Scientist: The target is a bis(5'-nucleosyl)-tetraphosphatase (asymmetrical) from the Bacteroidota/Chlorobiota group: MVLEDRSYGFVIFRINEGEIEFLLIKHKKGHWSFPKGHKNYGESEIEAATRELEEETGLKNIDIKDESISFEEKYNYHFKQKPIKKTVKYYLGQANTREIVRPDNYEVMEYTWCDFDKAKELITFDNTIEVLEDSNKIIKSLIQ

The starting design is a 91-residue minibinder: SEAEEQKEKNEEEKDDLTHMPSILIASFAANPDPDGEAEFIALIPEFKFYLAKLAQAIDDGDNDLVAMYIAIANSILEQMEAIVEEAMKKQ

In silico complex, binder last:
Amino acid sequence: MVLEDRSYGFVIFRINEGEIEFLLIKHKKGHWSFPKGHKNYGESEIEAATRELEEETGLKNIDIKDESISFEEKYNYHFKQKPIKKTVKYYLGQANTREIVRPDNYEVMEYTWCDFDKAKELITFDNTIEVLEDSNKIIKSLIQ
Amino acid sequence: SEAEEQKEKNEEEKDDLTHMPSILIASFAANPDPDGEAEFIALIPEFKFYLAKLAQAIDDGDNDLVAMYIAIANSILEQMEAIVEEAMKKQ
């Protein structure tokens, strides 16, 4: 029996002096990625992503781009010797340069705003790099 | 120290227990079964109650209560797993 695990999050970007910057967070386990987390029972997917963003980063009033725009990563892992199939769905949101990130200092230890090249260097996992690449293409088409 | 080491082990087990219901919720949602739904949903707040008890027992340093609450939490997870397993067989 292969169990399923699902998380919901955001690719958050801003335009800073004409440059696209991505928000990355460093988890307490040491890896860099986008903010994400699990859905509570009875939440919609976008509600879960929005709540997790605020809990992890303090960001509230972001401009959520078309909810049909999303990016997924999928991978397998084991937990308590059980095989798990994980799917993470990311929505796209835009922050302005005045938004202040406030890491929760429990799950999220650090944050950075960085351009595409730096984000690609920092992101730990290849499947998350694919999300960065796909979202960057969409962001560029949106700001043209 | 030995007491600090035991507390770290207990916190680690609590963290693992906190993660498991999210997995089971996602698996049940992917394999809906109306026959098991009410029972599955009722187990969620029951599990959360005993996780809170576990957290308090760890803070109190009461290792007998910690062991008891870990056992209760695992028993609830086994019930949730059984419901998911039955739902998956019906697919």

Where do they meet?

Colleague: The binder's first helix lies against target strand residues Leu3 to Arg6, Tyr77, Phe79, Lys82 and Ile84, and loop residues His38 and Lys80. Its second helix meets the target's Tyr41, and its third reaches Met1 and Lys82. Every structure and outcome here is computed by a model rather than measured.

Scientist: If you tried S22A with E85Q in the binder, what would you anticipate?

Colleague: Essentially no change in predicted binding. Ala22 in the first helix still touches the target's His38, and Gln85 in the third still touches its Met1. Neither the hydroxyl nor the charge seems necessary, and the parent sequence stays.

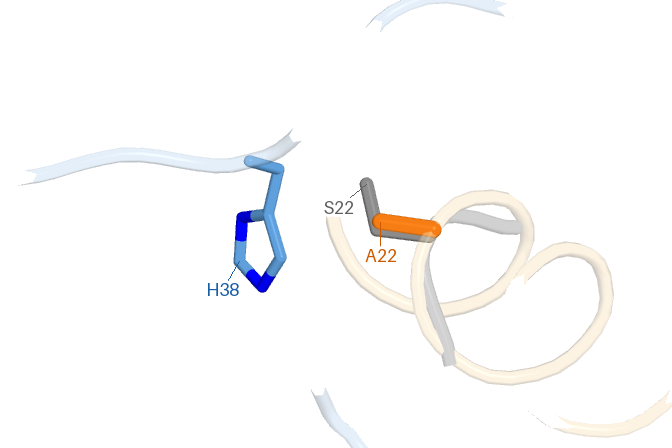
S22A beside the target's His38, with the old side chain gray, the new one orange and target residues blue. These views use one predicted model apiece and draw its polar contacts as dashes; the text follows the consensus of the predictions, so the two can differ.

Scientist: Could M20G cost the binder some grip?

Colleague: Yes, the predicted grip loosens. Met20 rests against the target's Phe79 and Lys82, whereas the mutant cannot be placed reliably. Glycine removes that nonpolar side chain and tends to destabilize helices, and either could matter. We keep methionine.

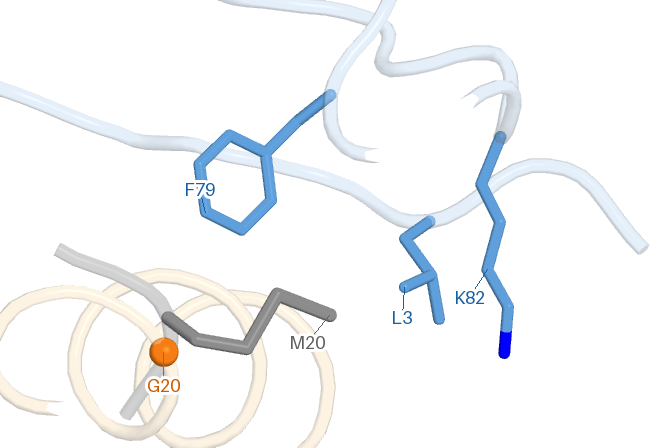
M20G with the target's Leu3, Phe79 and Lys82.

Scientist: Is the interaction likely to be reinforced by I23K with E37L?

Colleague: No, it is predicted to be severely undermined, so both are dropped. Ile23 nestles among the target's Leu3, Asp5 and Ile84, while Glu37 in the second helix only grazes its Tyr41. The mutant has no dependable placement. A charge in that largely nonpolar patch is a plausible cause, but the mutations aren't separated.

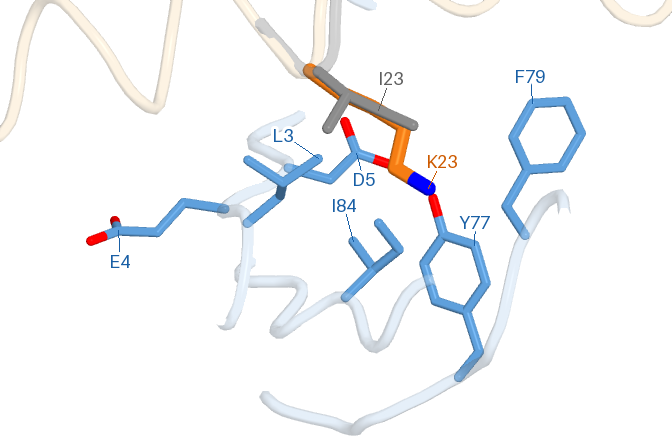
I23K, laid onto the parent's pose, with the target's Leu3, Glu4, Asp5, Tyr77, Phe79 and Ile84.

Scientist: What would you expect from D16F with H19W?

Colleague: About the same predicted binding. Phe16 keeps contact with the target's Phe79 but loses aspartate's salt bridge to Lys80. Trp19 gives up histidine's hydrogen bond to the target's Tyr77 and contact with Phe79, only brushing Asp5 and Tyr77. Those polar links look dispensable, though compensation is possible. Neither mutation is kept.

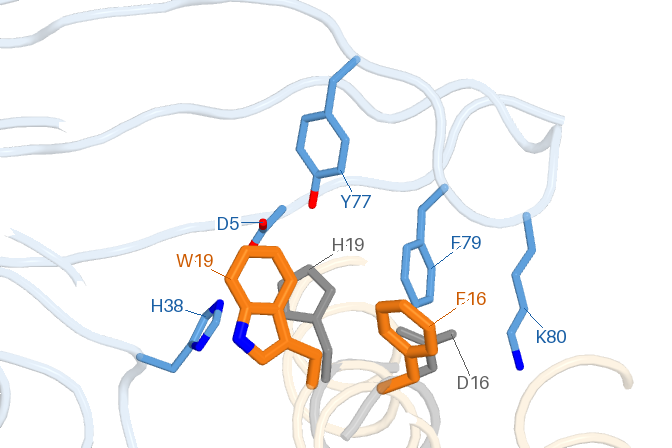
H19W and D16F with the target's Asp5, His38, Tyr77, Phe79 and Lys80.

Scientist: Could H19N weaken the hold?

Colleague: No, the modelled hold stays much as before, as does the parent sequence. Asn19 leaves the target's Tyr77 and Phe79 and only skims His38. The binder's Asp16 and Met20 also stop nestling against the target's Lys80 and Lys82, respectively. The contacts don't explain why this costs so little.

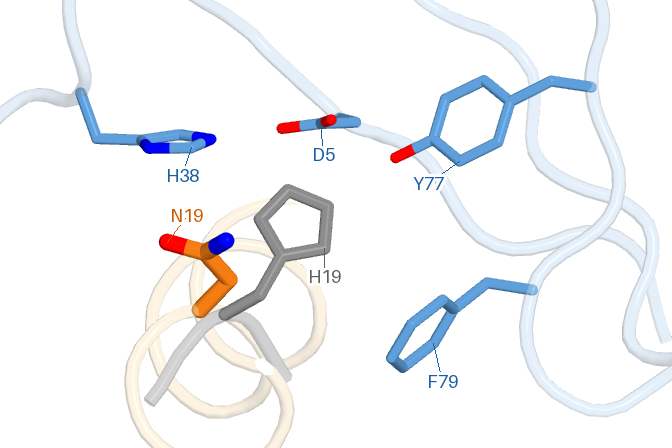
H19N with the target's Asp5, His38, Tyr77 and Phe79.

Scientist: Are N31H and M88K together likely to strengthen the interaction?

Colleague: No, the prediction is weaker, and both are discarded. Asn31, in a binder loop, hardly reaches the target's Glu4, while Met88 in the third helix lies against its Met1. The mutant's position is uncertain. Charging a nonpolar contact may hurt, but His31 could also be responsible.

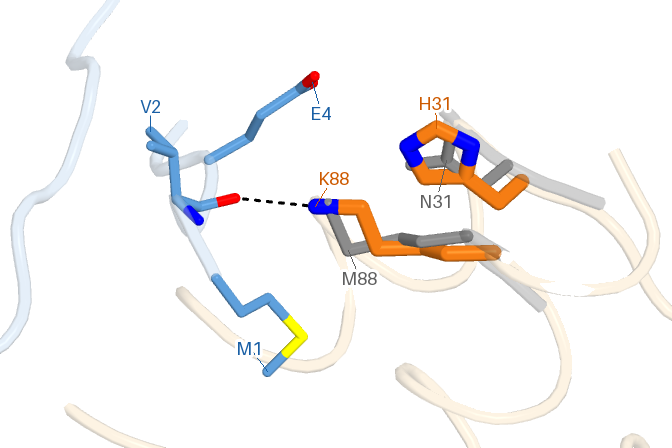
M88K and N31H with the target's Met1, Val2 and Glu4.

Scientist: What outcome would you anticipate for A29E with A30Q?

Colleague: A large predicted improvement, and both enter the parent sequence. These alanines, late in the first helix, offered little contact. Glu29 forms a salt bridge with the target's Lys39, lies against Tyr41 and hydrogen-bonds to the Gly42 backbone. Gln30 settles against the target's Glu4 and Arg6. The binder's Ile25 and Glu37 also engage Tyr41, and its Ile23 reaches Phe79. Longer polar side chains seem to suit this charged edge, though the credit belongs to the pair.

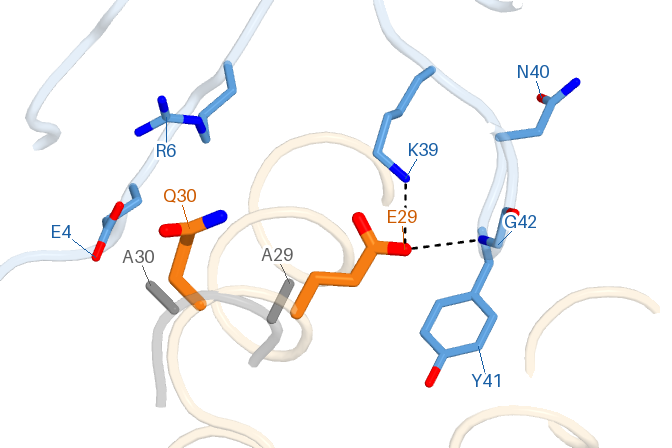
A29E and A30Q with the target's Glu4, Arg6, Lys39, Asn40, Tyr41 and Gly42.

Scientist: Could H19F cost some grip?

Colleague: No, the computed grip is about the same, so histidine remains. Phe19 touches the target's His38, Tyr77 and Phe79 but cannot hydrogen-bond to Tyr77, and the binder's Ile23 loses Phe79. Position 19 appears tolerant.

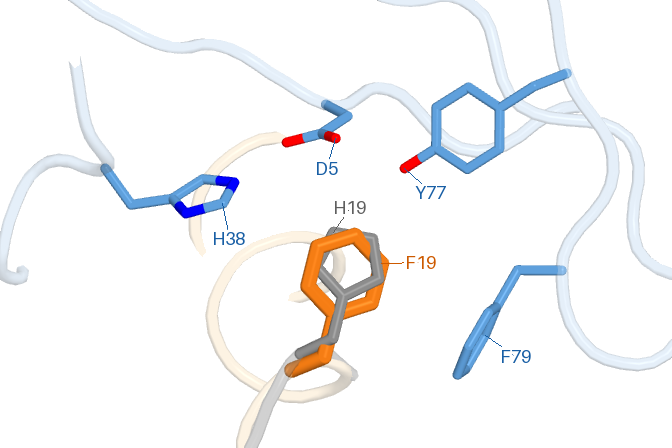
H19F with the target's Asp5, His38, Tyr77 and Phe79.

Scientist: Is the interaction likely to be reinforced by Q30I with V84I?

Colleague: No, predicted binding falls sharply, and neither is retained. Gln30 lay against the target's Glu4 and Arg6, and the binder's Val84, in the third helix, just brushed Leu3. No reliable arrangement emerges for the mutant. Isoleucine may suit those charged neighbors poorly, or the extra bulk at 84 may crowd the fit.

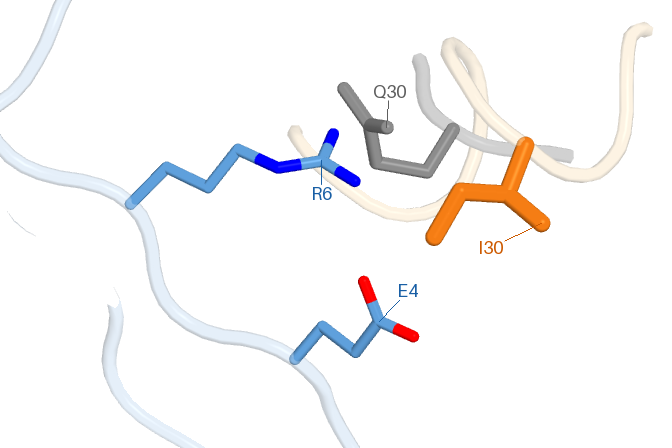
Q30I with the target's Glu4 and Arg6.

Scientist: If you tried S22N, what would you expect?

Colleague: An improvement in predicted binding, so it joins the parent sequence. Asn22 keeps serine's contact with the target's His38 and adds a hydrogen bond to it. The amide's longer reach may be what helps.

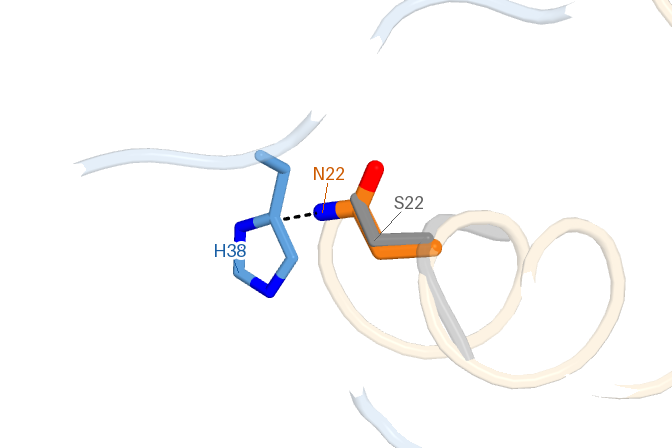
S22N with the target's His38.

Scientist: Could S27T loosen the grip?

Colleague: No, the predicted grip hardly moves, and serine stays. Threonine preserves the hydrogen bond to the target's Glu4 backbone and adds contact with Leu3, while the binder's Gln30 gains a hydrogen bond to Arg6. Extra contacts don't always bring a gain.

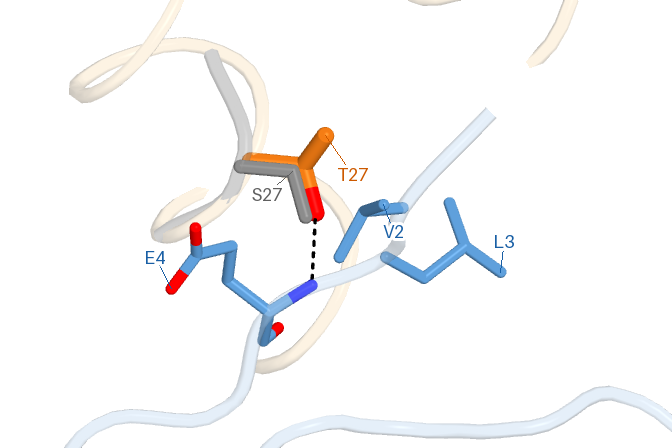
S27T with the target's Val2, Leu3 and Glu4.

Scientist: Is L24M likely to reinforce the interaction?

Colleague: No, it is predicted to undermine it badly, so leucine stays. In this parent, Leu24 only grazes the target's Leu3, yet the mutant cannot be positioned with confidence. That contact doesn't explain so large a loss; perhaps leucine's branched shape supports the binder's own packing.

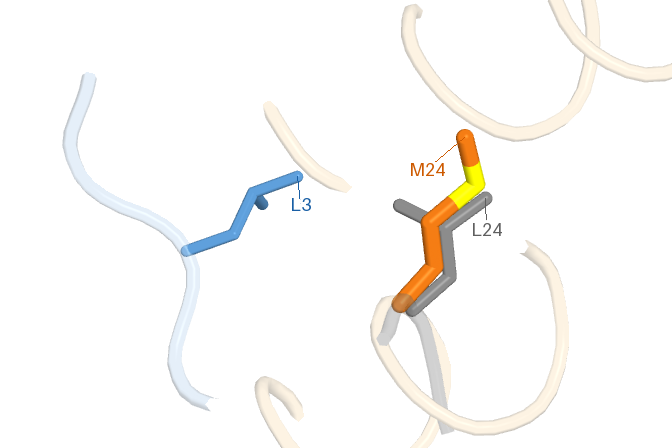
L24M with the target's Leu3.

Scientist: What would you anticipate from M68K?

Colleague: Essentially no predicted change, and it isn't adopted. Neither side chain at this third-helix position makes lasting contact with the target, which probably explains the tolerance.

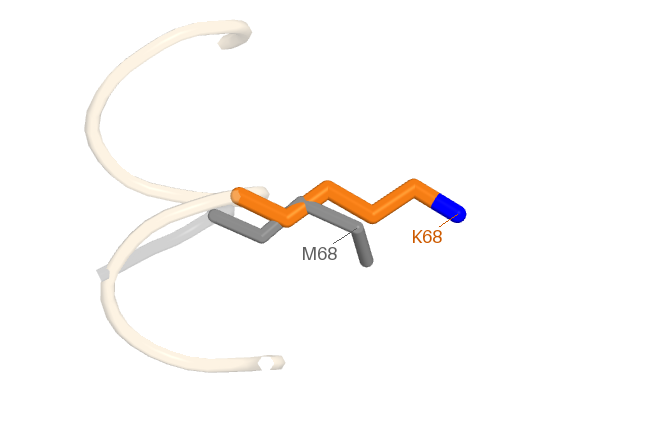
M68K, with no target residue close enough to be drawn.

Scientist: Could K9E with S27T cost some grip?

Colleague: No, the modelled grip stays about level, and the parent sequence stands. Position 9, early in the first helix, has no steady target partner with either charge. Thr27 again keeps the Glu4 backbone bond and touches Leu3, and Gln30 bonds to Arg6. Meanwhile, the binder's Glu29 loses its bond to the target's Gly42, and its Phe40 leaves Tyr41, without evident cost.

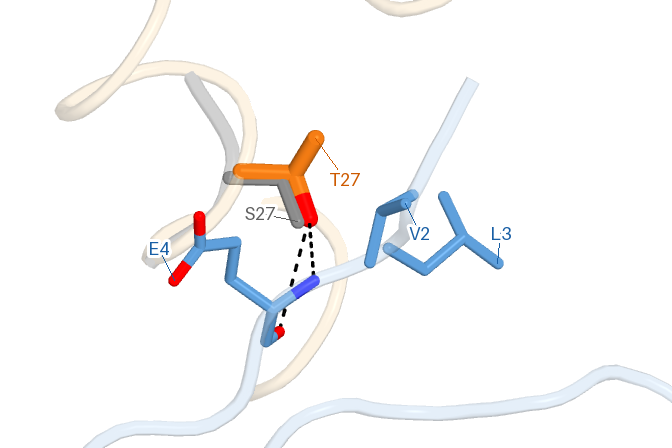
S27T with the target's Val2, Leu3 and Glu4.

Scientist: Is the interaction likely to be strengthened by I23R?

Colleague: No, it is predicted to be far weaker, so isoleucine remains. Arg23 keeps the target's Asp5, Phe79 and Ile84 and hydrogen-bonds to Tyr77, but loses Leu3. The binder's His19 loses Tyr77 and Phe79, although its Leu24 and Ala26 gain contact with Leu3 and Glu4. Together with the lysine mutant, this suggests a long, charged side chain fits poorly here, even beside an aspartate.

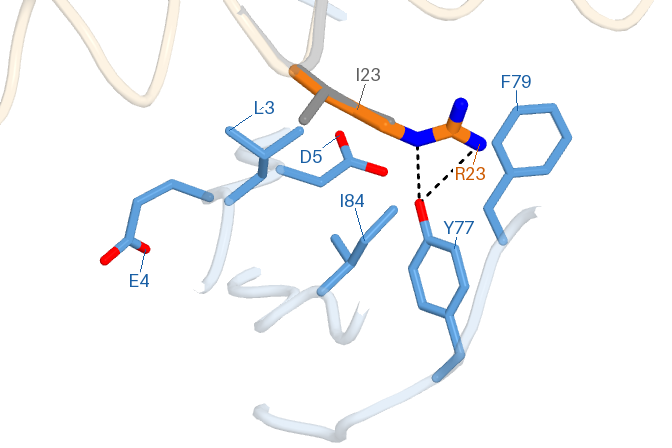
I23R with the target's Leu3, Glu4, Asp5, Tyr77, Phe79 and Ile84.

Scientist: What would you expect from L24D with S27Q?

Colleague: A steep decline in predicted binding, and both are dropped. Leu24 brushed the target's Leu3 and Ser27 bonded to its Glu4 backbone, but the mutant finds no trustworthy placement. Aspartate puts a charge at an already sensitive position, and glutamine may be too long for that backbone bond. Either could be the cause.

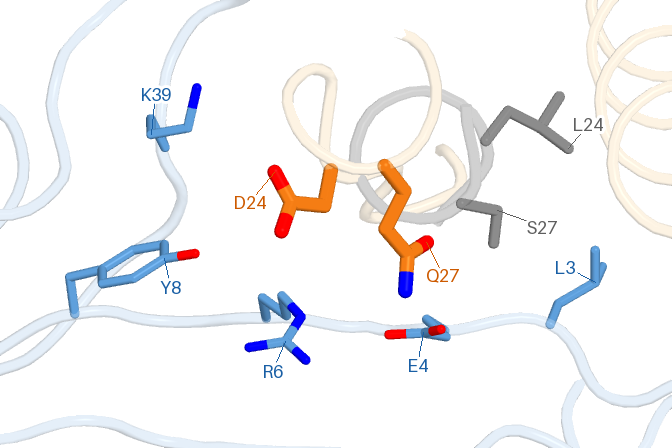
S27Q and L24D, laid onto the parent's pose, with the target's Leu3, Glu4, Arg6, Tyr8 and Lys39.

Scientist: Could P21F cost the binder some grip?

Colleague: No, the predicted grip tightens, and the mutation is kept. Neither residue steadily touches the target, so contacts don't explain it. Proline lacks the backbone NH that helices use for hydrogen bonding, and replacing it may steady the first helix.

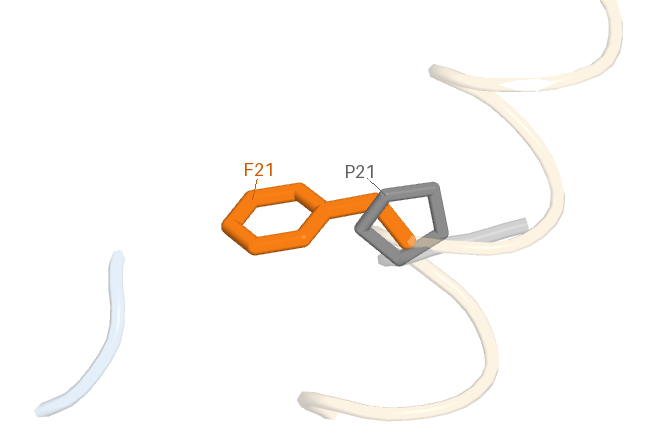
P21F, with no target residue close enough to be drawn.

Scientist: Which design comes out best overall?

Colleague: The one carrying P21F, S22N, A29E and A30Q: SEAEEQKEKNEEEKDDLTHMFNILIASFEQNPDPDGEAEFIALIPEFKFYLAKLAQAIDDGDNDLVAMYIAIANSILEQMEAIVEEAMKKQ

Its predicted binding is far better than the starting design's, and its modelled interface is confident. Asn22 still touches the target's His38, though their hydrogen bond no longer appears.

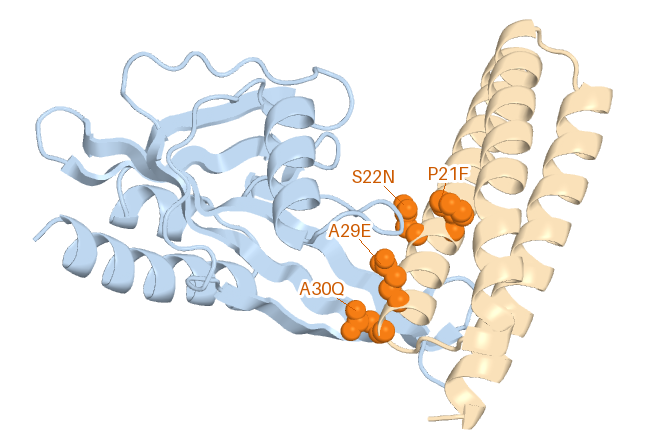
The final complex, with the target pale blue, the binder pale orange and side chains that differ from the start as orange spheres.

Scientist: So what does this target want from a binder?

Colleague: The predictions favor a helix with a nonpolar core of contacts: Met20 against the target's Phe79 and Lys82, and Ile23 against its Leu3 and Ile84, with Leu24 preserved alongside. Around that, they favor asparagine at 22 for the target's His38, serine or threonine at 27 for its Glu4 backbone, and Glu29 with Gln30 for its Lys39 to Gly42 loop, Glu4 and Arg6. Phenylalanine is preferred over proline at 21.

The binder's Ile25, Glu37, Phe40, Ile41 and Ile44 gather around the target's Tyr41, and its Met88 meets Met1, though none was tested alone. Positions 9, 19 and 68 look tolerant. The predictions argue against glycine at 20, positive charge at 23 and methionine at 24, and against the pairs N31H with M88K, Q30I with V84I, and L24D with S27Q.